# A nanobody against a putative Se/S carrier protein-like domain

The surface covered by this nanobody ran from one face of a helix, across adjacent strands, to a neighbouring loop. It belonged to a putative Se/S carrier protein-like domain-containing protein from Bacteroidota. All structures and binding effects described here came from computation, not measurement.

Target sequence: MSTYIFTFESIHHVLKAEKILLSHSISFEIIPTPQDLSTNCGMVIRFSEVDTGQIKKILKEAGLNFEVFKRQQ

Starting nanobody: QVQLVESGGGVVQAGGSLRLSCAASGSIFKIFAMAWYRQAPGNVRRLVAAINTNTNKPNYEDSVRGRFTISRDNAENTVSLQMNSLKPEDTAIYYCNVYTEGRVTGRYGSSWGQGTQVTVSS

The predicted pose of the binder on its target:
């Protein structure tokens, strides 16, 4: 039911994050930035029904900066 | 369900120019991001340029900034990469990657082209 949106500084950082998530076999979606969020890059990563703690740790260890937004669905 | 066809590759001398094109077809509601990657022999595939429909700000790797230009044609579902001042180090297979939303399902996905060879001789 809960979804989480991770936003990044640029398309480059989104694509780097995608590669890292794939290497850890983590399920995700790349989607356009929702209209109620403001990003410079126009795309974000969405996760459903997950514990974001592991994801945050993995991405931080890779040197990525991000923000996390929770959605009701 | 989304098919990509790259074209425009070839052999060119250093200092020359090439224009790559990537045409997307299939059941597409919206392409929201497009990218070009390249893979030199013995190396991993690396991002070259990217652009999305929500911003007009293209993103480039430093080694190509000022020489390469990514552009898209909304009417044709086509992305292009204009490559000027080519160097031997630009030699690689170039791949198109697009991020799409499906017409019927609203599902998001991505697709890769088959690649097109660019060879820059010195």
């Amino acid at each position: 039911m809960s979804t989480y949106i991770f936003t990044f500084e640029s398309i480059h950082h989104v694509l780097k994050a995608e590669k890292i998530l794939l290497s850890h076999s983590i399920s995700f979606e790349i989607i356009p930035t929702p209209q109620d969020l403001s990003t410079n890059c126009g795309m974000v990563i969405r996760f459903s029904e997950v514990d974001t703690g592991q994801i945050k740790k993995i991405l931080k260890e890779a040197g990525l900066n991000f923000e996390v937004f929770k959605r009701q669905q | 369900q989304v098919q990509l066809v790259e074209s425009g590759g070839g052999v060119v001398q250093a200092g020359g120019s090439l224009r790559l094109s990537c045409a997307a077809s299939g059941s597409i509601f919206k392409i929201f991001a497009m990218a070009w990657y390249r893979q030199a022999p013995g190396n991993v595939r690396r991002l070259v340029a990217a652009i999305n429909t929500n911003t007009n700000k293209p993103n480039y790797e430093d080694s190509v900034r000022g020489r390469f230009t990514i552009s898209r044609d909304n009417a044709e579902n086509t992305v292009s990469l204009q490559m000027n001042s080519l160097k031997p180090e630009d030699t690689a297979i170039y791949y198109c990657n697009v991020y799409t939303e499906g017409r019927v399902t609203g599902r998001y996905g991505s697709s890769w082209g088959q690649g097109t060879q660019v060879t820059v001789s010195s």

Numbering is sequential along each chain and follows no antibody scheme. The target's helix presented I11, H12, L15 and E18, its strands I30, I31, P32 and M43, and its loop C41 and G42. Each step mutated the incumbent, the best nanobody up to that point, and was compared with it.

## Contacts with the helix and strands

Step 1 made A50E in CDR2, where the alanine rested against target I11. Our calculations indicated that A50E disfavored complex formation, and it was dropped. The variant could not be placed reliably on the target. A carboxylate beside isoleucine would probably have given up its water without finding a polar partner.

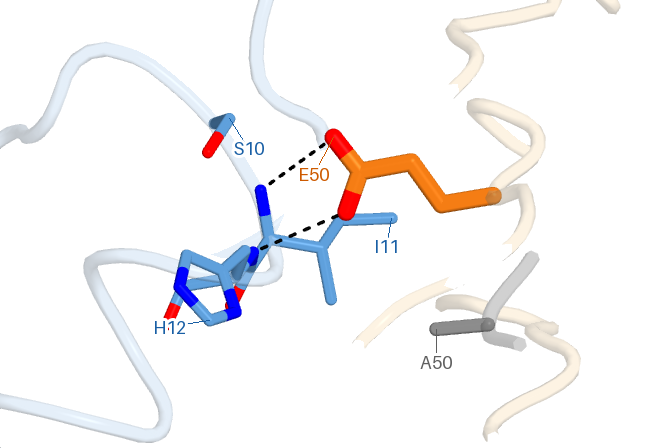
A50E beside target S10, I11 and H12, with the old side chain in gray, the new one in orange and the target's residues in blue. These views use one predicted model apiece and draw its polar contacts as dashes; the text counts only contacts that most of the models share.

Step 2 made Y108R in CDR3, replacing a ring that lay against target I31 and P32. Benchmarked against the incumbent, the variant ranked lower for predicted binding and was discarded. No dependable pose emerged. A flexible, charged arginine was presumably a poor cover for these nonpolar side chains.

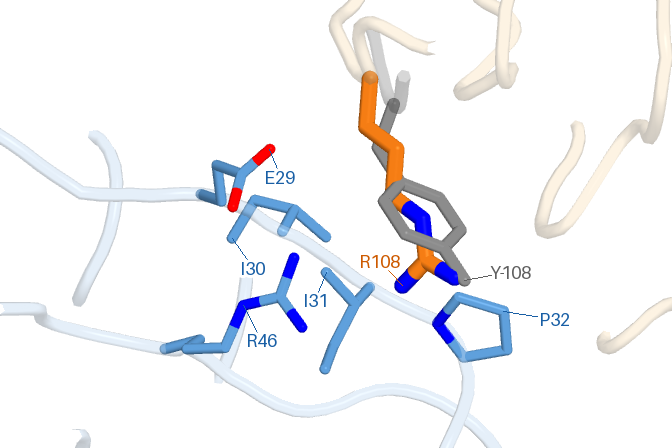
Y108R overlaid on the incumbent's pose, near target E29, I30, I31, P32 and R46.

Step 3 made Y99I in CDR3. The tyrosine touched target L15, E18 and I30 and formed a hydrogen bond with E18. With Y99I, the binder was predicted to bind far less tightly, so the tyrosine stayed. The complex could not be modelled with confidence. Isoleucine is shorter and cannot donate a side-chain hydrogen bond, which may have left E18 without a partner.

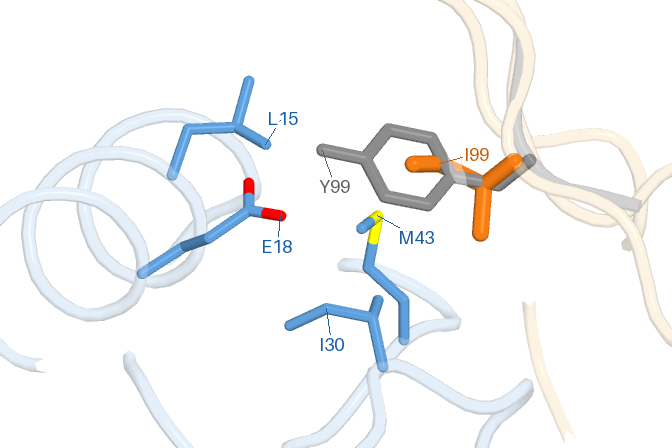
Y99I overlaid on the incumbent's pose, near target L15, E18, I30 and M43.

Step 4 made Y108F, removing the hydroxyl from the ring that met target I31 and P32. Following Y108F, computed binding was essentially unaltered, and the starting design remained the incumbent. Phenylalanine kept the same contacts, suggesting that the ring did most of the work in this background.

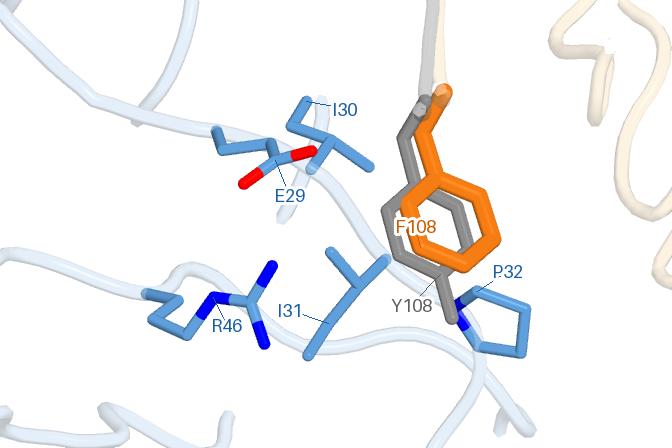
Y108F beside target E29, I30, I31, P32 and R46.

## The target's loop and the strand at P32

Step 5 made T55Q in CDR2, where threonine only grazed target N40, C41 and G42. Our calculations indicated that T55Q favored complex formation, and the variant became the incumbent. Glutamine brushed the same residues and also reached target T39. Its longer polar side chain may have suited the loop, although such light contacts did not fully explain the gain.

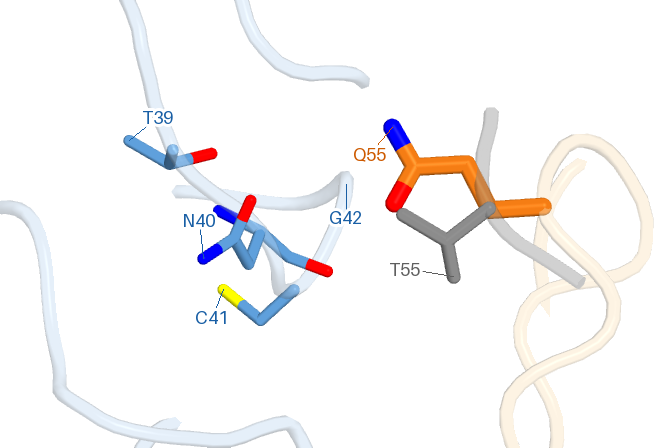
T55Q beside target T39, N40, C41 and G42.

Step 6 made Y108H, exchanging the ring on target I31 and P32 for an imidazole. Against the new incumbent, this variant ranked far lower for predicted binding and was rejected. It gave no trustworthy pose. Histidine is aromatic, but its smaller, more polar ring probably matched this patch poorly.

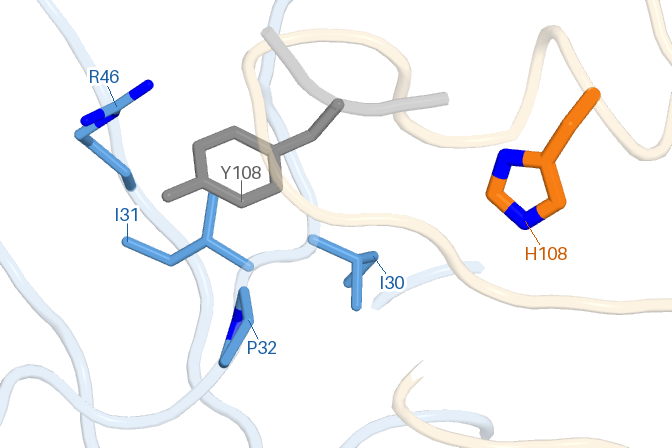
Y108H overlaid on the incumbent's pose, near target I30, I31, P32 and R46.

Step 7 repeated Y108R, now with Q55 present and the tyrosine still lying on target I31 and P32. With Y108R, the binder appeared in the calculations to bind far less tightly, and tyrosine was retained. The pose was again uncertain. Besides replacing a broad nonpolar face, arginine may have brought its charge unfavorably close to target R46.

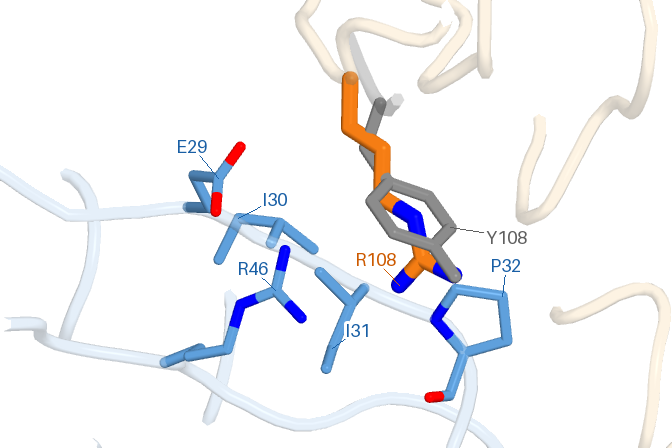
Y108R overlaid on the pose of the Q55 design, near target E29, I30, I31, P32 and R46.

Step 8 made N52V in CDR2. The asparagine touched target I11 and G42 and formed hydrogen bonds to the backbone of C41 and G42. Following N52V, predicted binding was enhanced, and the mutation was carried forward with T55Q. Valine lost those bonds but nestled against target I11, G42 and M43. Binder Q55 also settled against target C41, and binder N59 against target I11. Nonpolar packing seemed to be worth more here than the hydrogen bonds, perhaps because those had only replaced bonds to water.

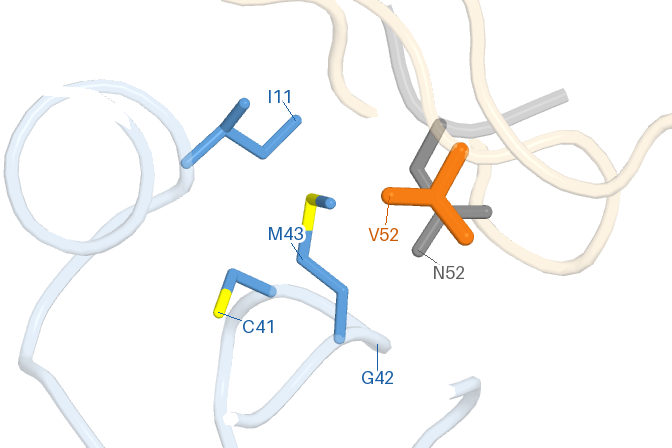
N52V beside target I11, C41, G42 and M43.

Step 9 repeated Y108F on the incumbent carrying V52 and Q55, whose tyrosine still covered target I31 and P32. Our calculations indicated that Y108F strongly disfavored complex formation this time, and it was not kept. Phenylalanine nevertheless touched the same residues, so the contacts did not explain the difference from step 4.

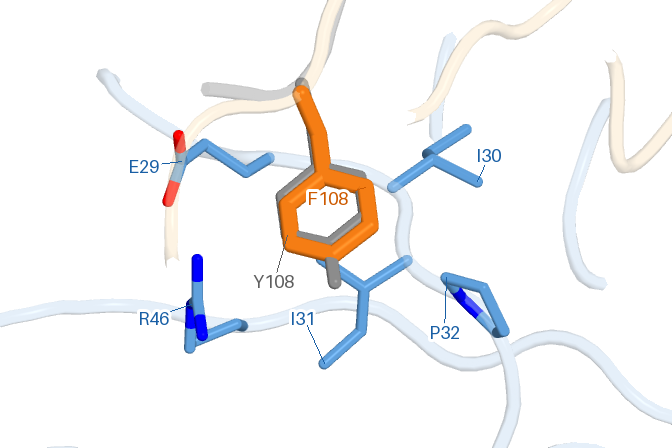
Y108F in the V52 design, beside target E29, I30, I31, P32 and R46.

## Along the target's helix

Step 10 combined A35S+N59L. A35, in CDR1, made only slight contact with target L15, while N59, in CDR2, leaned on target I11 and H12. Benchmarked against the incumbent, the pair ranked far lower for predicted binding, and both mutations were dropped. No reliable complex was obtained. Serine added polarity near a leucine, and L59 removed an amide beside a histidine. Either could have been responsible, since neither was tried alone.

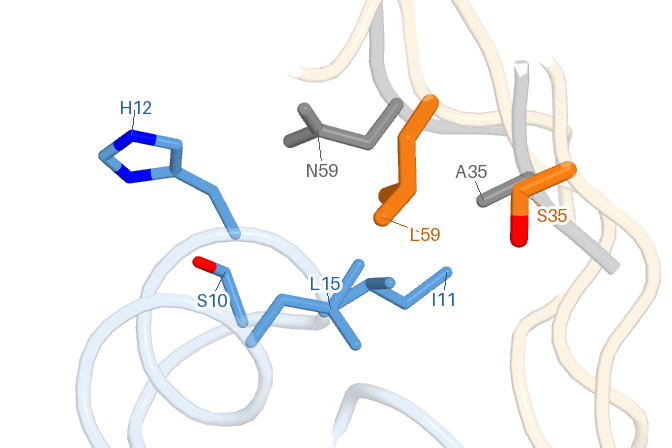
A35S+N59L overlaid on the incumbent's pose, near target S10, I11, H12 and L15.

Step 11 made A50L, at an alanine that by then only skimmed target I11 and L15. With A50L, the binder was predicted to bind about as tightly, and the incumbent stood. Leucine pressed against target I11, while binder F32 gained contact with target M43 and binder Y108 with target E29. However, binder A33, L47 and V52 lost their packing against target M43, H12 and I11, respectively. The gains and losses apparently cancelled. This tolerance of leucine suggested that charge, more than size, had been the difficulty with A50E.

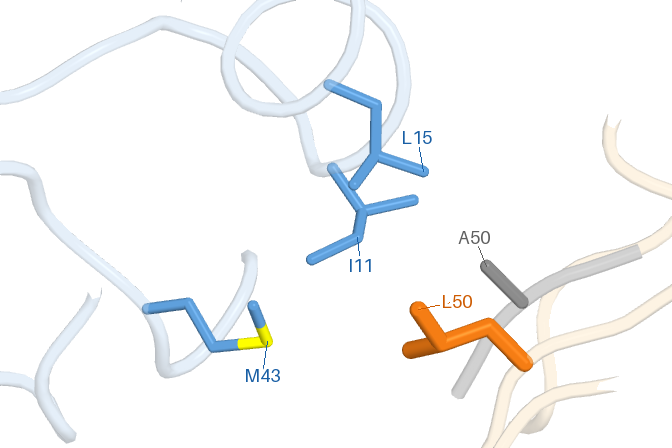
A50L beside target I11, L15 and M43.

Step 12 made I51V in CDR2, shortening a residue that had only marginal contact with target I11. Following I51V, modelled binding was practically unchanged, and the mutation was not adopted. Valine stayed just as peripheral, although binder A33 lost its packing against target M43. The side chain at position 51 probably contributed little directly.

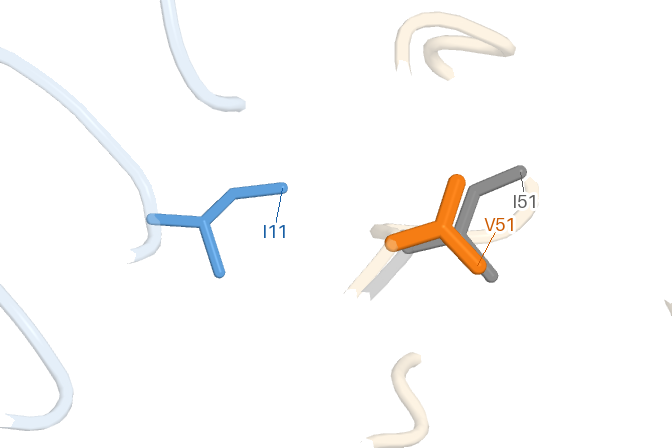
I51V beside target I11.

Step 13 combined Y99K+G102N in CDR3. Y99 lay against target L15, E18 and I30, with its hydrogen bond to E18, whereas G102 had no persistent target contact. Our calculations indicated that Y99K+G102N favored complex formation, and both mutations joined the incumbent. K99 traded the ring's contacts for a salt bridge with target E18, and N102 made no lasting contact either. Binder A33 lost its packing against target M43, as did binder N59 against target H12. The salt bridge was a plausible explanation, since lysine, like tyrosine but unlike isoleucine, could offer E18 a polar partner. An effect of N102 on the shape of CDR3 remained possible, so neither mutation could be credited alone.

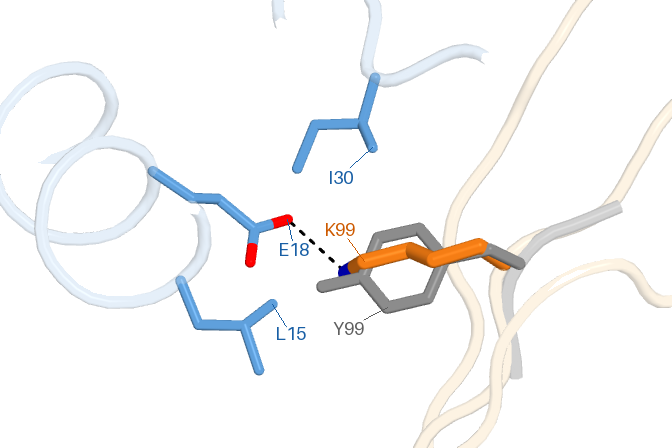
Y99K beside target L15, E18 and I30.

## The surface around target M43 and P32

Step 14 made F32L in CDR1, where the ring spanned target I30, I31, P32 and M43. Relative to the incumbent, the variant ranked far lower for predicted binding, and phenylalanine was kept. Its position on the target was poorly defined. Leucine preserved the hydrophobic character but probably lacked the broad, flat face needed to cover this patch.

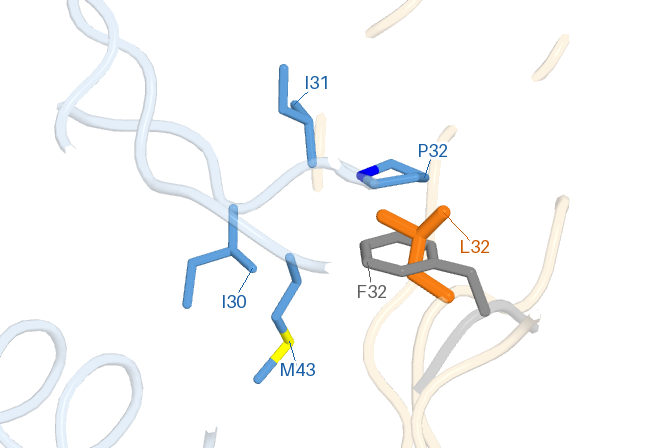
F32L overlaid on the incumbent's pose, near target I30, I31, P32 and M43.

Step 15 made A33F at the next CDR1 position, where alanine scarcely reached target M43. With A33F, the binder was expected to bind more tightly, and this variant took over as the incumbent. The ring bridged target I11, L15 and M43, apparently filling nonpolar space that alanine had left empty. Binder N54 moved against target G42 and formed a hydrogen bond to its backbone, while the backbone of binder Y108 gained a hydrogen bond to target E29. Binder L47 lost its contact with target H12.

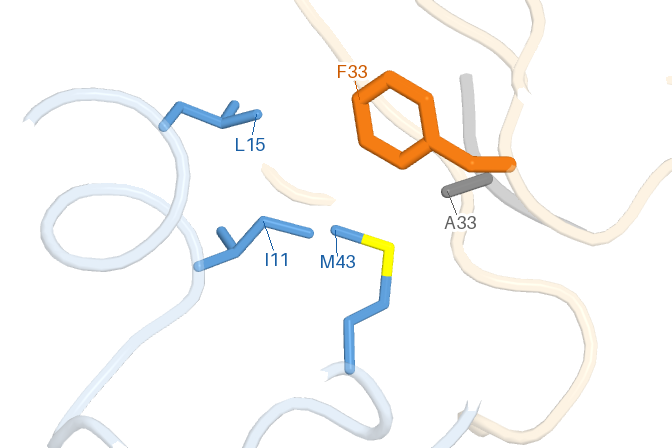
A33F beside target I11, L15 and M43.

Step 16 combined F32V+F33Y. F32 covered target I30, I31, P32 and M43, and F33 touched target I11, L15 and M43. Following F32V+F33Y, predicted binding was sharply reduced, and the pair was rejected. No convincing pose was found. The result for F32L made the still smaller valine a suspect, but placing a tyrosine hydroxyl among nonpolar residues could also have been costly. The two effects were not separated.

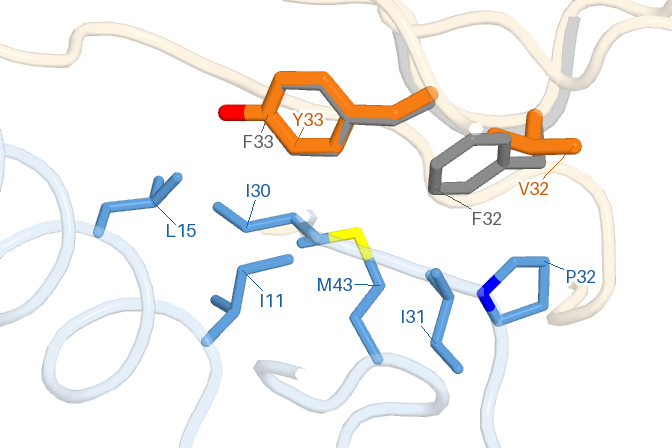
F32V+F33Y overlaid on the incumbent's pose, near target I11, L15, I30, I31, P32 and M43.

Step 17 made F33L, replacing the ring that linked target I11, L15 and M43. Our calculations indicated that F33L strongly disfavored complex formation, so F33 stayed. Leucine reached only M43. Binder N54 lost its packing and hydrogen bond at target G42, and the bond from the Y108 backbone to target E29 also vanished. This reversed the contact gains of step 15, suggesting that the ring both reached the helix and helped seat the other binding loops.

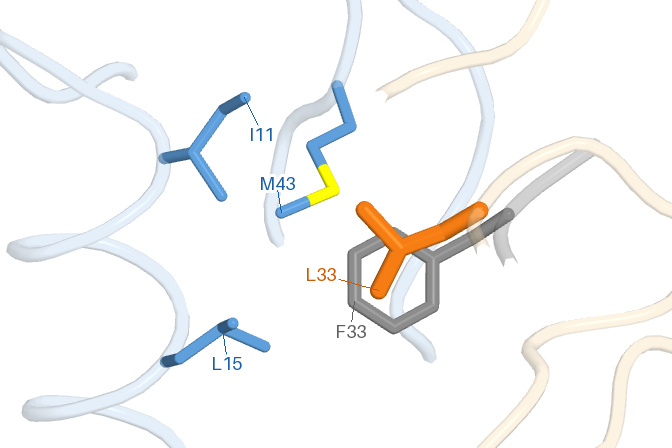
F33L beside target I11, L15 and M43.

Step 18 returned to Y108F. The tyrosine now lay against target E29, I31 and P32, with its backbone hydrogen-bonded to E29. Benchmarked against the incumbent, the variant ranked about equally for predicted binding and did not replace it. Phenylalanine preserved all these interactions, as expected for contacts made through the ring and backbone. The drop in step 9 remained unexplained.

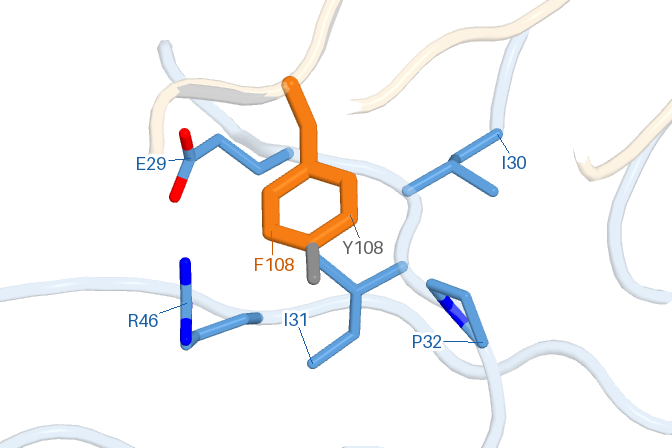
Y108F in the F33 design, beside target E29, I30, I31, P32 and R46.

## What this target wants from a binder

The best design overall came from step 15 and carried A33F+N52V+T55Q+Y99K+G102N. It ranked far above the starting nanobody for predicted binding, and its interface was modelled with confidence.

Final nanobody: QVQLVESGGGVVQAGGSLRLSCAASGSIFKIFFMAWYRQAPGNVRRLVAAIVTNQNKPNYEDSVRGRFTISRDNAENTVSLQMNSLKPEDTAIYYCNVKTENRVTGRYGSSWGQGTQVTVSS

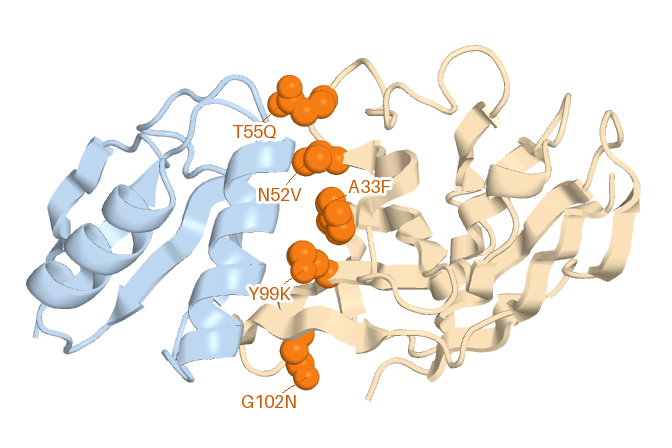
The whole final complex, with the target in pale blue, the binder in pale orange and the side chains that differ from the start as orange spheres.

The predictions favored a hydrophobic centre built on neighbouring phenylalanines, with binder F32 over target I30, I31, P32 and M43, and binder F33 across target I11, L15 and M43. Valine at binder position 52 extended this packing to target G42, while binder L47 and N59 flanked it at target L15 and I11.

Around that centre, the predictions favored polar partners. Binder N54 and Q55 met the target's loop at G42 and C41. Binder position 99 appeared to need a long side chain able to pair with target E18. Lysine did so and also touched target I30 in the final model, although it was only tried together with G102N. Position 108 called for a large aromatic ring over target I31 and P32, and tyrosine was the safer choice because phenylalanine matched it in only some backgrounds.

Extra nonpolar bulk at binder position 50 and a shorter side chain at 51 brought no predicted benefit. The calculations argued against glutamate at 50, isoleucine at 99, arginine or histidine at 108, the pairs A35S+N59L and F32V+F33Y, and leucine in place of either central phenylalanine.